A phenylalanine, set among methionine, valine and leucine side chains, marks a largely helical site on a bacterial DUF5610 domain-containing protein. The binder is a 65-residue miniprotein that lays two helices against this site. No assay was performed, and the structures and all effects on binding are model predictions.

Target sequence: MSHVMSNPFTNLGAPPEGDDPEGQLRYLRQVMDAFSQTDNPRVKPLGRKLDVALEKMAKKSERGADPETLARELHAEVRALSLQTYELLLTVINQVRATLRIKLQRGMAGDERLKSEQLQDGLALYAQGLRKLLSAIKKGNQQGQDEGSEMLQRASLQLDAIGQQLRT

Starting binder: MIPKHLEKIIEIFEKYVEKLKKEKDFDKLPKEKRKEILENIEDLIELLSAYAAIVFAEIIKEEIS

In silico complex, binder last:
């Protein structure tokens, strides 16, 4: 079963499920278009590393390599970048959690306290899911990967409404 | 910056998926060939979604600082 989950920080919804490569490619284009203009300093080095790998694969295709060979070679590089990216995501999530903790301890006004507590609860579950997922991937533990993905799914549902509100 | 060469890779996979459909049925191919393409597409979606999550988490961090 695919573990591609809705990203609570995007407004794109869930990717298509099942054996639907055209649908998945269309969704990938939507994700690409949404972030094609992003020049974020934390993402830029990872994006650059991925671009080097993609350029290499495109050149191999020009020299006659078939798409199955390209997919196999790209898979390992994408997986390694995914681990680095999840580790960075966890770091940023924990920075948000720490900032929220300090503000809640200082006594927030009642008008924003409920939203901040809901955000903190969702981010905590998301971070817990990321930690479980990262550990399971490093160990090759399929059950742990499934558990981490379930936690991320629950956290994504909690964060989705708050994320939509923050984007308005 | 999102990778500049991603469009070309998507085009390569789109052409390959179309070729497979012309050869009667995507399901008739060896599992390993079909699996490699599908898994790569899924992995790319997950990776770019994680990039997006980092960007929005940093926006949230700035807003609550």
């Amino acid at each position: 079963m695919s573990h591609v989950m809705s990203n609570p920080f995007t407004n794109l919804g869930a990717p298509p499920e099942g054996d639907d490569p055209e649908g998945q490619l269309r969704y990938l284009r939507q994700v690409m278009d949404a972030f094609s203009q992003t020049d974020n300093p934390r993402v830029k080095p990872l994006g650059r590393k991925l671009d080097v790998a993609l350029e290499k694969m495109a050149k191999k295709s020009e020299r006659g390599a078939d798409p199955e060979t390209l997919a196999r070679e790209l898979h390992a590089e994408v997986r390694a970048l995914s681990l680095q990216t999840y580790e960075l995501l966890l770091t940023v999530i924990n920075q948000v959690r720490a900032t929220l903790r300090i503000k809640l301890q200082r006594g927030m006004a009642g008008d924003e306290r409920l939203k901040s507590e809901q955000l903190q609860d969702g981010l905590a579950l998301y971070a817990q899911g990321l930690r479980k997922l990262l550990s399971a991937i490093k160990k090759g533990n399929q059950q742990g990967q499934d558990e981490g993905s379930e936690m991320l799914q629950r956290a994504s549902l909690q964060l989705d409404a708050i994320g939509q509100q923050l984007r308005t | 910056m999102i990778p500049k060469h991603l469009e070309k890779i998507i085009e390569i996979f789109e052409k390959y998926v179309e070729k497979l459909k012309k050869e009667k049925d995507f399901d008739k191919l060896p599992k390993e060939k079909r699996k490699e393409i599908l898994e790569n597409i899924e992995d790319l979606i997950e990776l770019l979604s994680a990039y997006a999550a980092i960007v929005f988490a940093e926006i949230i961090k700035e807003e609550i600082s």

All substitutions are in the binder. Each mutant is made from, and compared with, the best design so far, initially the starting binder.

Changing leucine 47 to serine and isoleucine 64 to methionine is expected to lower affinity for the target. In the binder's second helix, Leu47 fills a patch formed by target Leu50, Val78, Leu81 and Thr85, which the small, polar serine only grazes. Met64 keeps the isoleucine's contacts with target Thr99, Leu100 and Lys103, so the vacated patch is the likelier cause. The starting binder is retained.

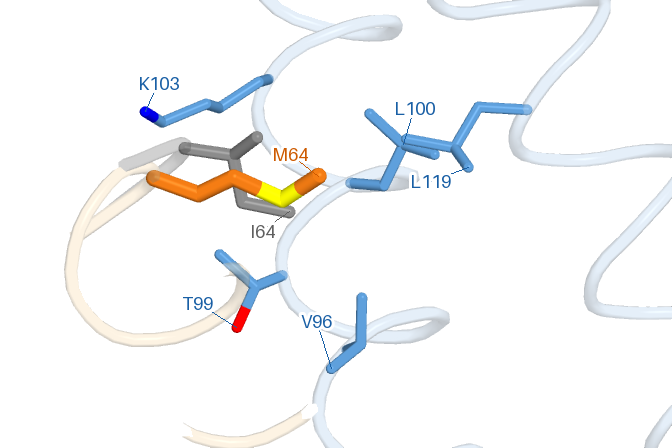
Isoleucine 64 to methionine near target Thr99, Leu100 and Lys103, with the old side chain gray, the new one orange and target residues blue. Each close-up shows one of several predicted models, with close polar atoms joined by dashes; a bond that most other predictions lack is treated as absent in the text.

Proline 3 to isoleucine with tyrosine 51 to isoleucine seems, in the model, to help binding. In the binder's opening loop, Ile3 trades target Gly47 and Leu54 for Phe35. In the second helix, Ile51 also reaches Phe35 and keeps Val43 and Leu46, giving up the tyrosine's contact with Thr85 and hydrogen bond to the Leu46 backbone. Aliphatic packing around the phenylalanine may outweigh that bond, although the two substitutions cannot be separated. This mutant becomes the best design so far.

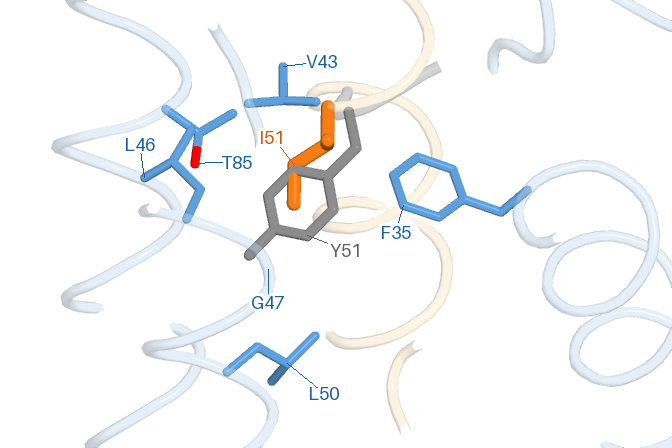
Tyrosine 51 to isoleucine among target Phe35, Val43, Leu46 and Thr85.

Isoleucine 9 to lysine with glutamate 36 to glutamine is a probable large impairment of predicted binding. Ile9, in the first helix, rests on target Leu54, Met57 and Ala58, a nonpolar surface ill suited to a charge, and lysine leaves the latter two for Asp51. Gln36, in the second helix, loses the salt bridge and backbone hydrogen bond to target Arg72. Binder Met1 also loses its hydrogen bond to target Thr38. Neither substitution is kept.

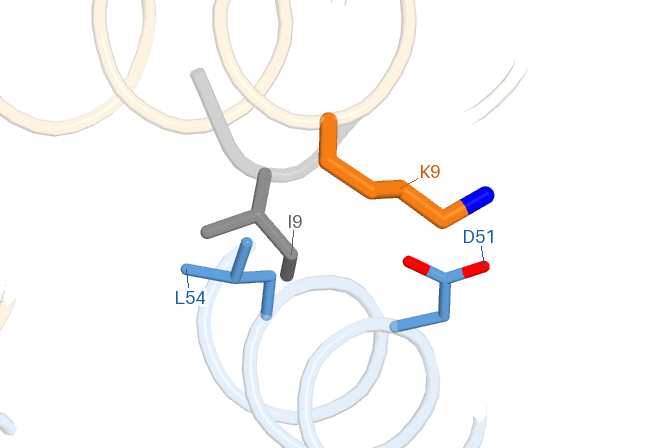
Isoleucine 9 to lysine beside target Asp51 and Leu54, with the old binder laid onto the new pose.

Combining isoleucine 9 to lysine, isoleucine 51 to leucine and lysine 61 to glutamine is expected to lower affinity. Lys9 now forms a salt bridge with target Glu55 but again abandons Met57 and Ala58. Leu51 keeps the isoleucine's partners and adds target Thr85, while Gln61 moves its hydrogen bond from target Gln95 to Thr99. The salt bridge appears not to repay the lost nonpolar packing, and the mutant is discarded.

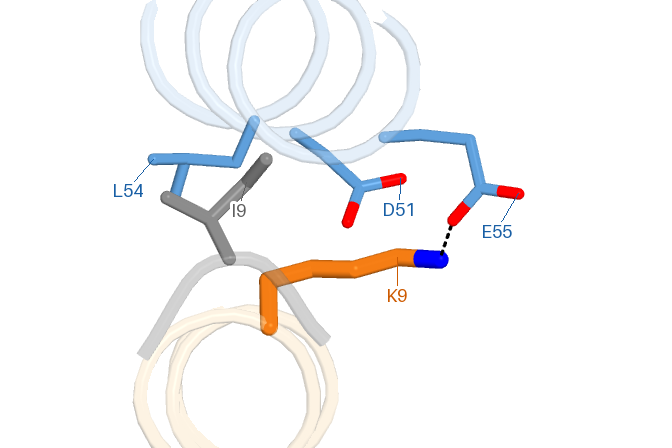
Isoleucine 9 to lysine beside target Asp51, Leu54 and Glu55, with the old binder laid onto the new pose.

Asparagine 40 to phenylalanine, alanine 50 to proline and isoleucine 51 to tyrosine together seem to hurt predicted binding badly. The model finds no reliable placement for this mutant, which is dropped. Ala50 had rested against target Tyr86, and proline, lacking a backbone amide hydrogen, probably distorts the second helix there. Phe40 might also crowd target Ala71 and His75, whereas Tyr51 was accommodated in the starting binder.

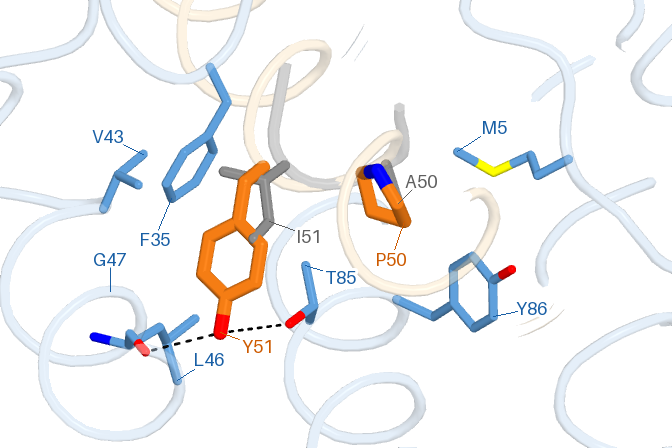
Isoleucine 51 to tyrosine and alanine 50 to proline near target Phe35, Val43, Leu46 and Tyr86.

For glutamate 14 to proline, isoleucine 41 to alanine and glutamate 58 to lysine, the prediction is a severe impairment. The complex is too uncertain to interpret, and none is kept. Proline could break the first helix and removes a salt bridge to target Arg29. Alanine offers less surface to target Gln24 and Leu25, and lysine puts a positive charge where glutamate paired with target Arg42.

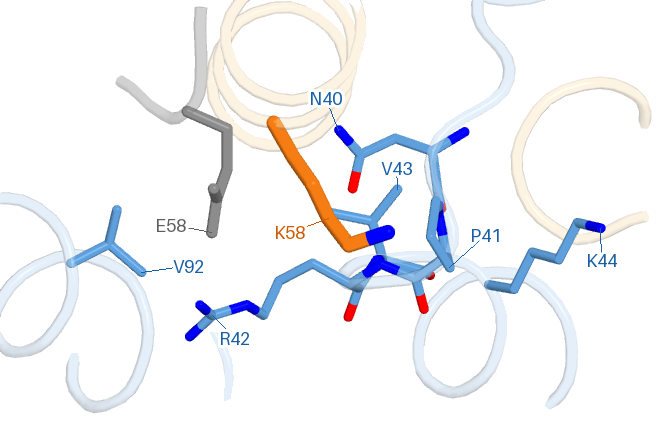
Glutamate 58 to lysine near target Asn40, Arg42 and Val92, with the mutant laid onto the earlier design's pose.

Isoleucine 10 to leucine with isoleucine 64 to histidine is expected to lower affinity sharply. Again no dependable pose emerges, and the mutant is set aside. Ile10 had fitted against target Leu28, Arg29 and Met32, and Ile64 against Thr99 and Leu100. Leucine branches differently and histidine is more polar, but the contribution of each is unknown.

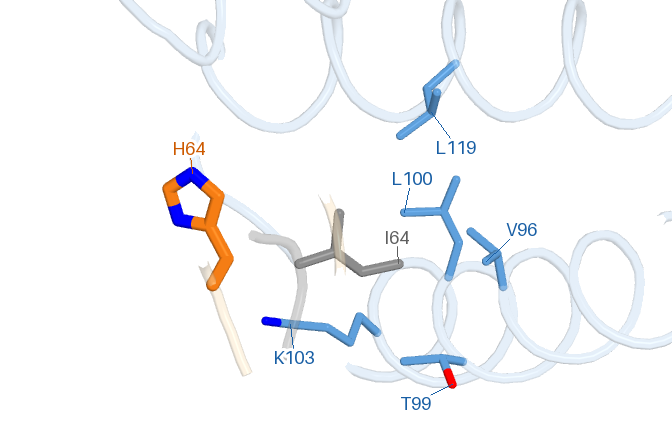
Isoleucine 64 to histidine near target Thr99, Leu100 and Lys103, with the mutant laid onto the earlier design's pose.

Isoleucine 9 to leucine, glutamate 58 to glutamine and isoleucine 64 to valine seem very harmful to modelled binding. Although each is conservative, the binder can no longer be placed with confidence. Glutamine cannot form the salt bridge to target Arg42, valine offers less to Thr99 and Leu100, and leucine alters the shape facing Met57. These small losses may add up, and none is carried forward.

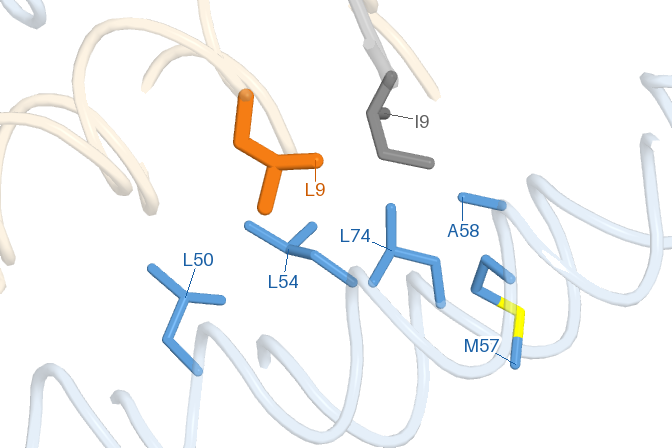
Isoleucine 9 to leucine near target Leu54, Met57 and Ala58, with the mutant laid onto the earlier design's pose.

Aspartate 43 to leucine, leucine 48 to isoleucine and serine 49 to leucine amount to a probable impairment in the model. Leu43 exchanges a hydrogen bond to target His75 for packing on His75 and Val78. Ile48 extends from target Val31 to Met32 and Phe35, and Leu49 newly touches Val31. The added packing may not offset the lost bond and the withdrawal of binder Met1 from target Phe35, Thr38 and Val43. The mutant is discarded.

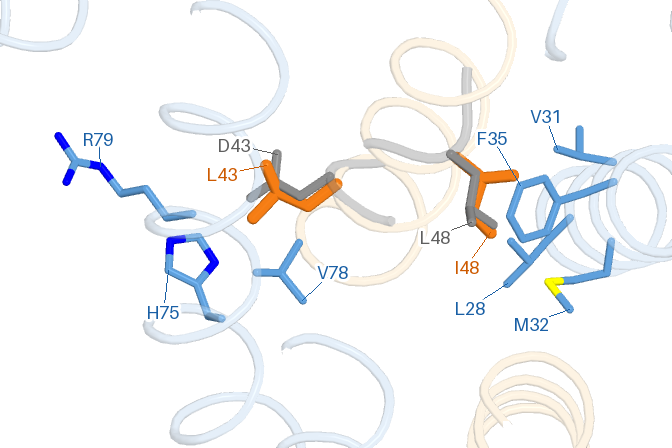
Leucine 48 to isoleucine and aspartate 43 to leucine near target Val31, Met32, Phe35, His75 and Val78.

Histidine 5 to arginine, alanine 53 to valine and glutamate 63 to leucine are together expected to lower affinity substantially. Arg5 replaces the histidine's hydrogen bonds to target Asp51 with salt bridges to Asp51 and Glu55. Val53 adds target Pro8 and Tyr126 to Leu89, and position 63 stays out of contact. Binder Met1 is again displaced, but the contacts do not explain so large a loss. None is kept.

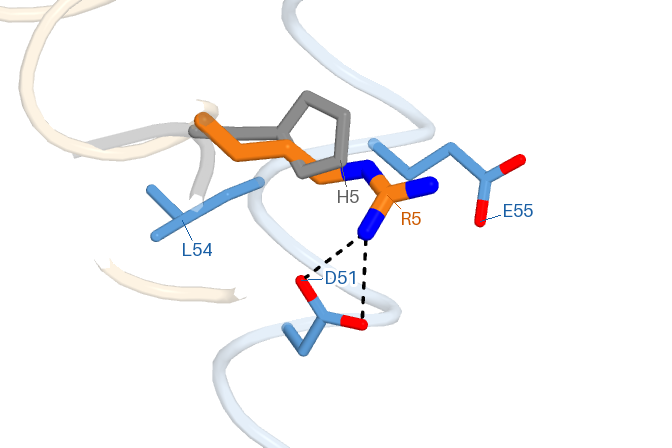
Histidine 5 to arginine beside target Asp51, Leu54 and Glu55.

Isoleucine 45 to phenylalanine with isoleucine 64 to serine seems to hurt computed binding greatly. Phe45 meets the same target residues as isoleucine, Tyr27 and Leu28, gaining no partner for its bulk. Ser64 holds the backbone hydrogen bond to target Lys103 but loses Thr99 and Leu100, which may loosen the end of the helix. Binder Met1 loses its hold as well, and the mutant is dropped.

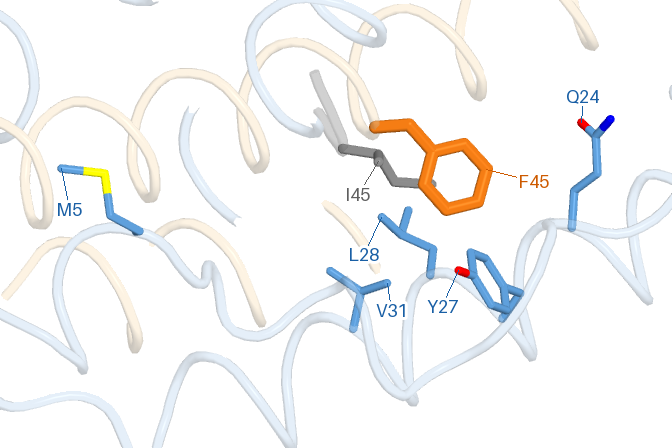
Isoleucine 45 to phenylalanine near target Tyr27, Leu28 and Val31.

Leucine 6 to methionine, glutamate 36 to glutamine and asparagine 40 to isoleucine give a probable improvement in predicted binding. Met6 keeps the leucine's contacts with target Met32 and Leu54, and Gln36 again gives up the Arg72 salt bridge, which is apparently dispensable here. Ile40 loses a hydrogen bond to the target Ala71 backbone but packs against Leu74 as well as Ala71 and His75. That nonpolar fit is a plausible, though unisolated, source of the gain. This mutant becomes the best design so far.

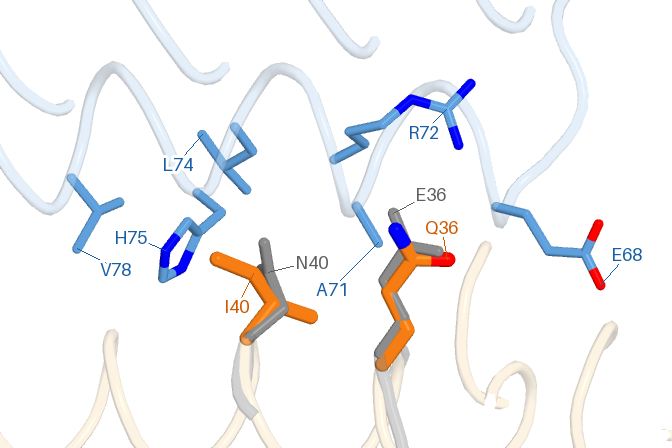
Asparagine 40 to isoleucine and glutamate 36 to glutamine near target Ala71, Arg72, Leu74 and His75.

Leucine 47 to phenylalanine, isoleucine 54 to valine and lysine 61 to glutamine are expected to leave affinity intact. Phe47 keeps target Leu50 and Leu81, trading Val78, Ser82 and Thr85 for Leu46. Val54 retains target Val43, Leu88 and Leu89. Gln61 removes a positive charge near target Arg42 and bonds to Thr99 instead of Gln95. With no net gain, none is adopted.

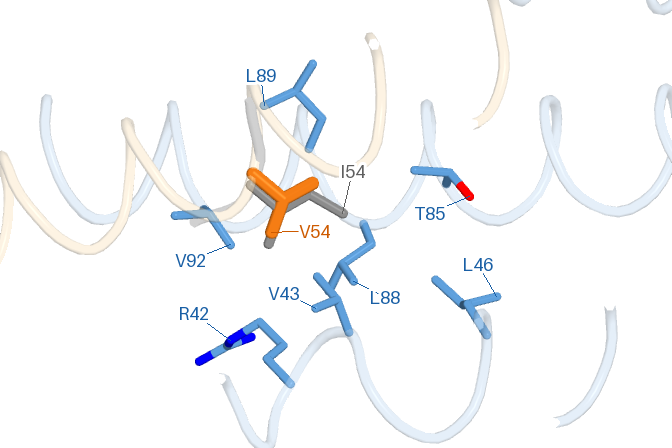
Isoleucine 54 to valine near target Arg42, Val43, Leu88 and Leu89.

Isoleucine 2 to leucine, leucine 47 to phenylalanine and isoleucine 54 to valine seem not to matter for modelled binding. Neither residue at position 2 has a steady target partner in this design. Phe47 and Val54 pack as in the preceding mutant, suggesting that both sites accept some variation in nonpolar size. The best design so far stands.

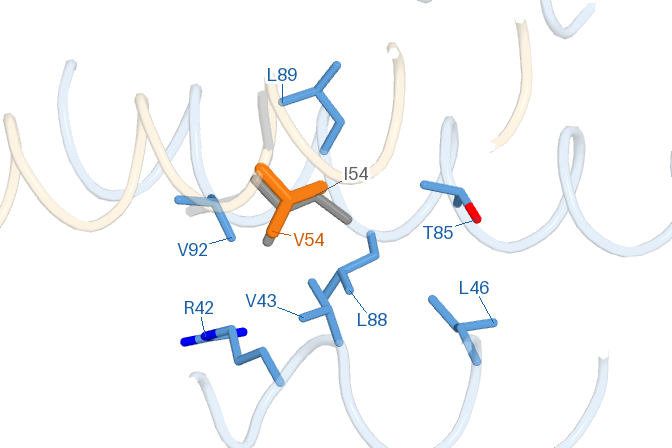
Isoleucine 54 to valine beside target Val43, Leu46, Leu88 and Leu89.

Isoleucine 54 to valine with lysine 61 to glutamine is a probable wash in the model. Valine keeps all the isoleucine's partners, including target Arg42, and Gln61 again bonds to target Thr99. Relieving the like-charge approach to Arg42 brings no evident benefit, and the pair is not adopted.

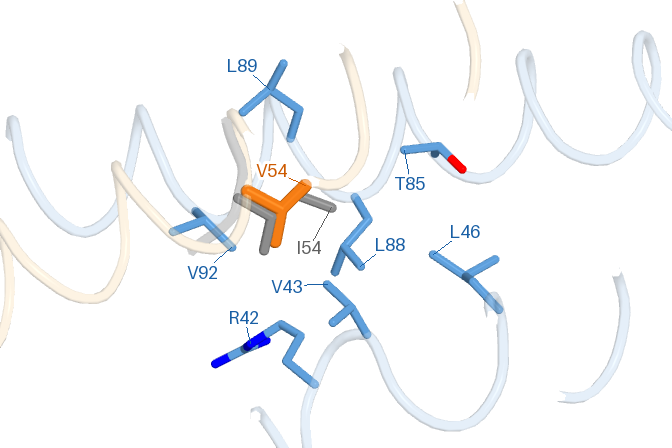
Isoleucine 54 to valine among target Arg42, Val43, Leu88 and Leu89.

Isoleucine 40 to asparagine with isoleucine 45 to alanine is expected to lower affinity markedly. Asn40 hydrogen-bonds to the backbone of target Ala71 and His75 but leaves Leu74, while Ala45 keeps target Tyr27 and loses Leu28. Both withdraw nonpolar surface from a leucine, and the new bonds apparently do not compensate. Both isoleucines stay.

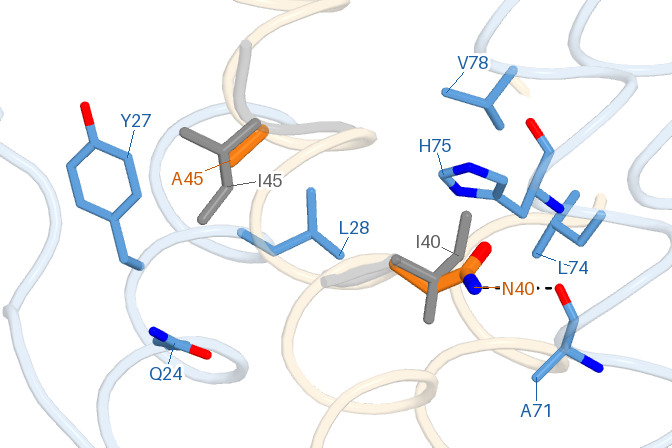
Isoleucine 40 to asparagine and isoleucine 45 to alanine near target Tyr27, Leu28, Ala71, Leu74 and His75.

Glutamate 23 to aspartate, isoleucine 51 to leucine and isoleucine 54 to valine seem to make no difference to predicted binding. Position 23 stays clear of the target. Leu51 retains target Phe35, Val43 and Leu46 and adds Thr85, while Val54 keeps its partners. Similar aliphatic side chains appear interchangeable here, and nothing is carried forward.

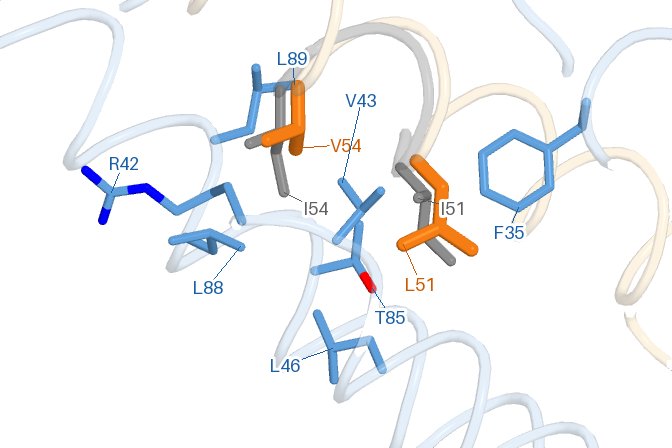
Isoleucine 54 to valine and isoleucine 51 to leucine near target Phe35, Val43, Leu46 and Leu89.

For leucine 47 to phenylalanine with isoleucine 60 to leucine, the computed result is a probable wash. Phe47 trades target Val78 and Ser82 for Leu46, and Leu60 keeps target Leu119 while trading Met5 for Val96. Nonpolar packing seems merely redistributed, and the best design so far is unchanged.

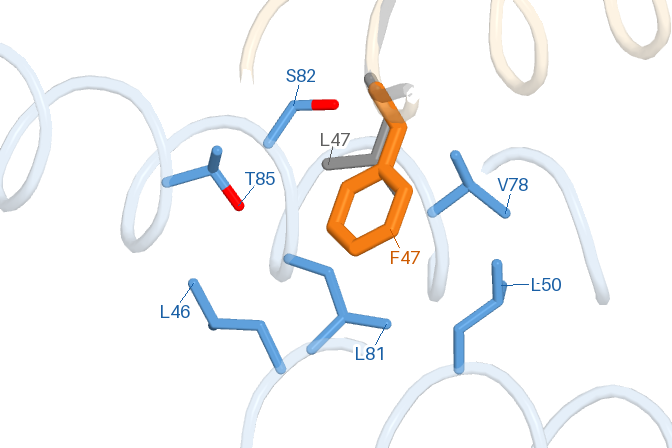
Leucine 47 to phenylalanine among target Leu46, Leu50, Leu81 and Thr85.

Leucine 47 to phenylalanine with lysine 61 to glutamine is expected to preserve affinity. The ring again turns toward target Leu46, and binder Asp43 picks up the Val78 contact that it leaves. Gln61 packs on target Val96 and Thr99 and hydrogen-bonds to the latter. These exchanges appear to balance, and neither is adopted.

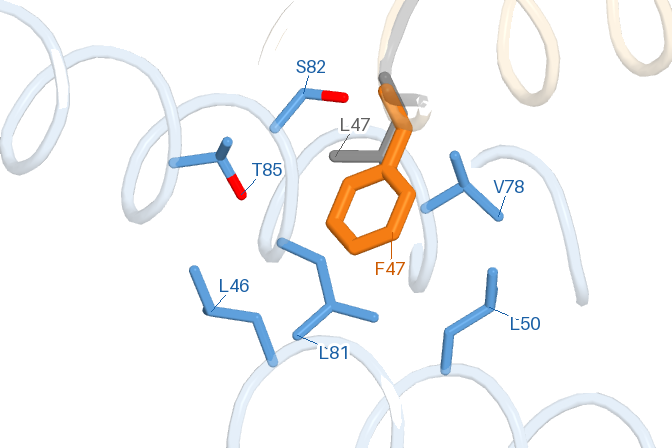
Leucine 47 to phenylalanine near target Leu46, Leu50, Val78 and Leu81.

The best design overall carries proline 3 to isoleucine, leucine 6 to methionine, glutamate 36 to glutamine, asparagine 40 to isoleucine and tyrosine 51 to isoleucine. It is predicted to bind far better than the starting binder, with a confidently modelled interface.

Final binder: MIIKHMEKIIEIFEKYVEKLKKEKDFDKLPKEKRKQILEIIEDLIELLSAIAAIVFAEIIKEEIS

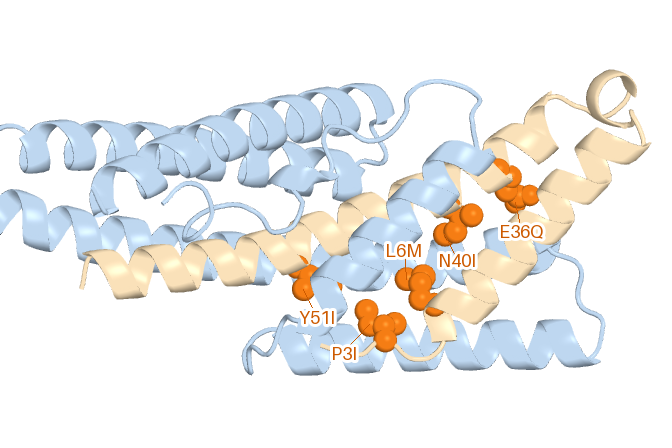
The whole final complex, with the target pale blue, the binder pale orange and side chains that differ from the start as orange spheres.

The predictions favor nonpolar packing along both binder helices, although no substitution was tested alone. They favor isoleucine or leucine at 51 against target Phe35, Val43 and Leu46, and isoleucine at 3 in the opening loop. Isoleucine is also preferred at 9 against target Met57, at 40 against Leu74, at 45 against Leu28 and at 64 against Thr99 and Leu100. Position 47 accepts leucine or phenylalanine, 54 isoleucine or valine, and 61 lysine or glutamine.

Among polar contacts, the better-predicted designs keep binder His5 with target Asp51, Glu14 with Arg29, Asp43 with His75, Glu58 with Arg42, and the backbone bond from Met1 to Thr38. The predictions argue against prolines within the helices, lysine at 9, small side chains at 45, 47 or 64, and giving up packing on this target's leucines to gain a hydrogen bond.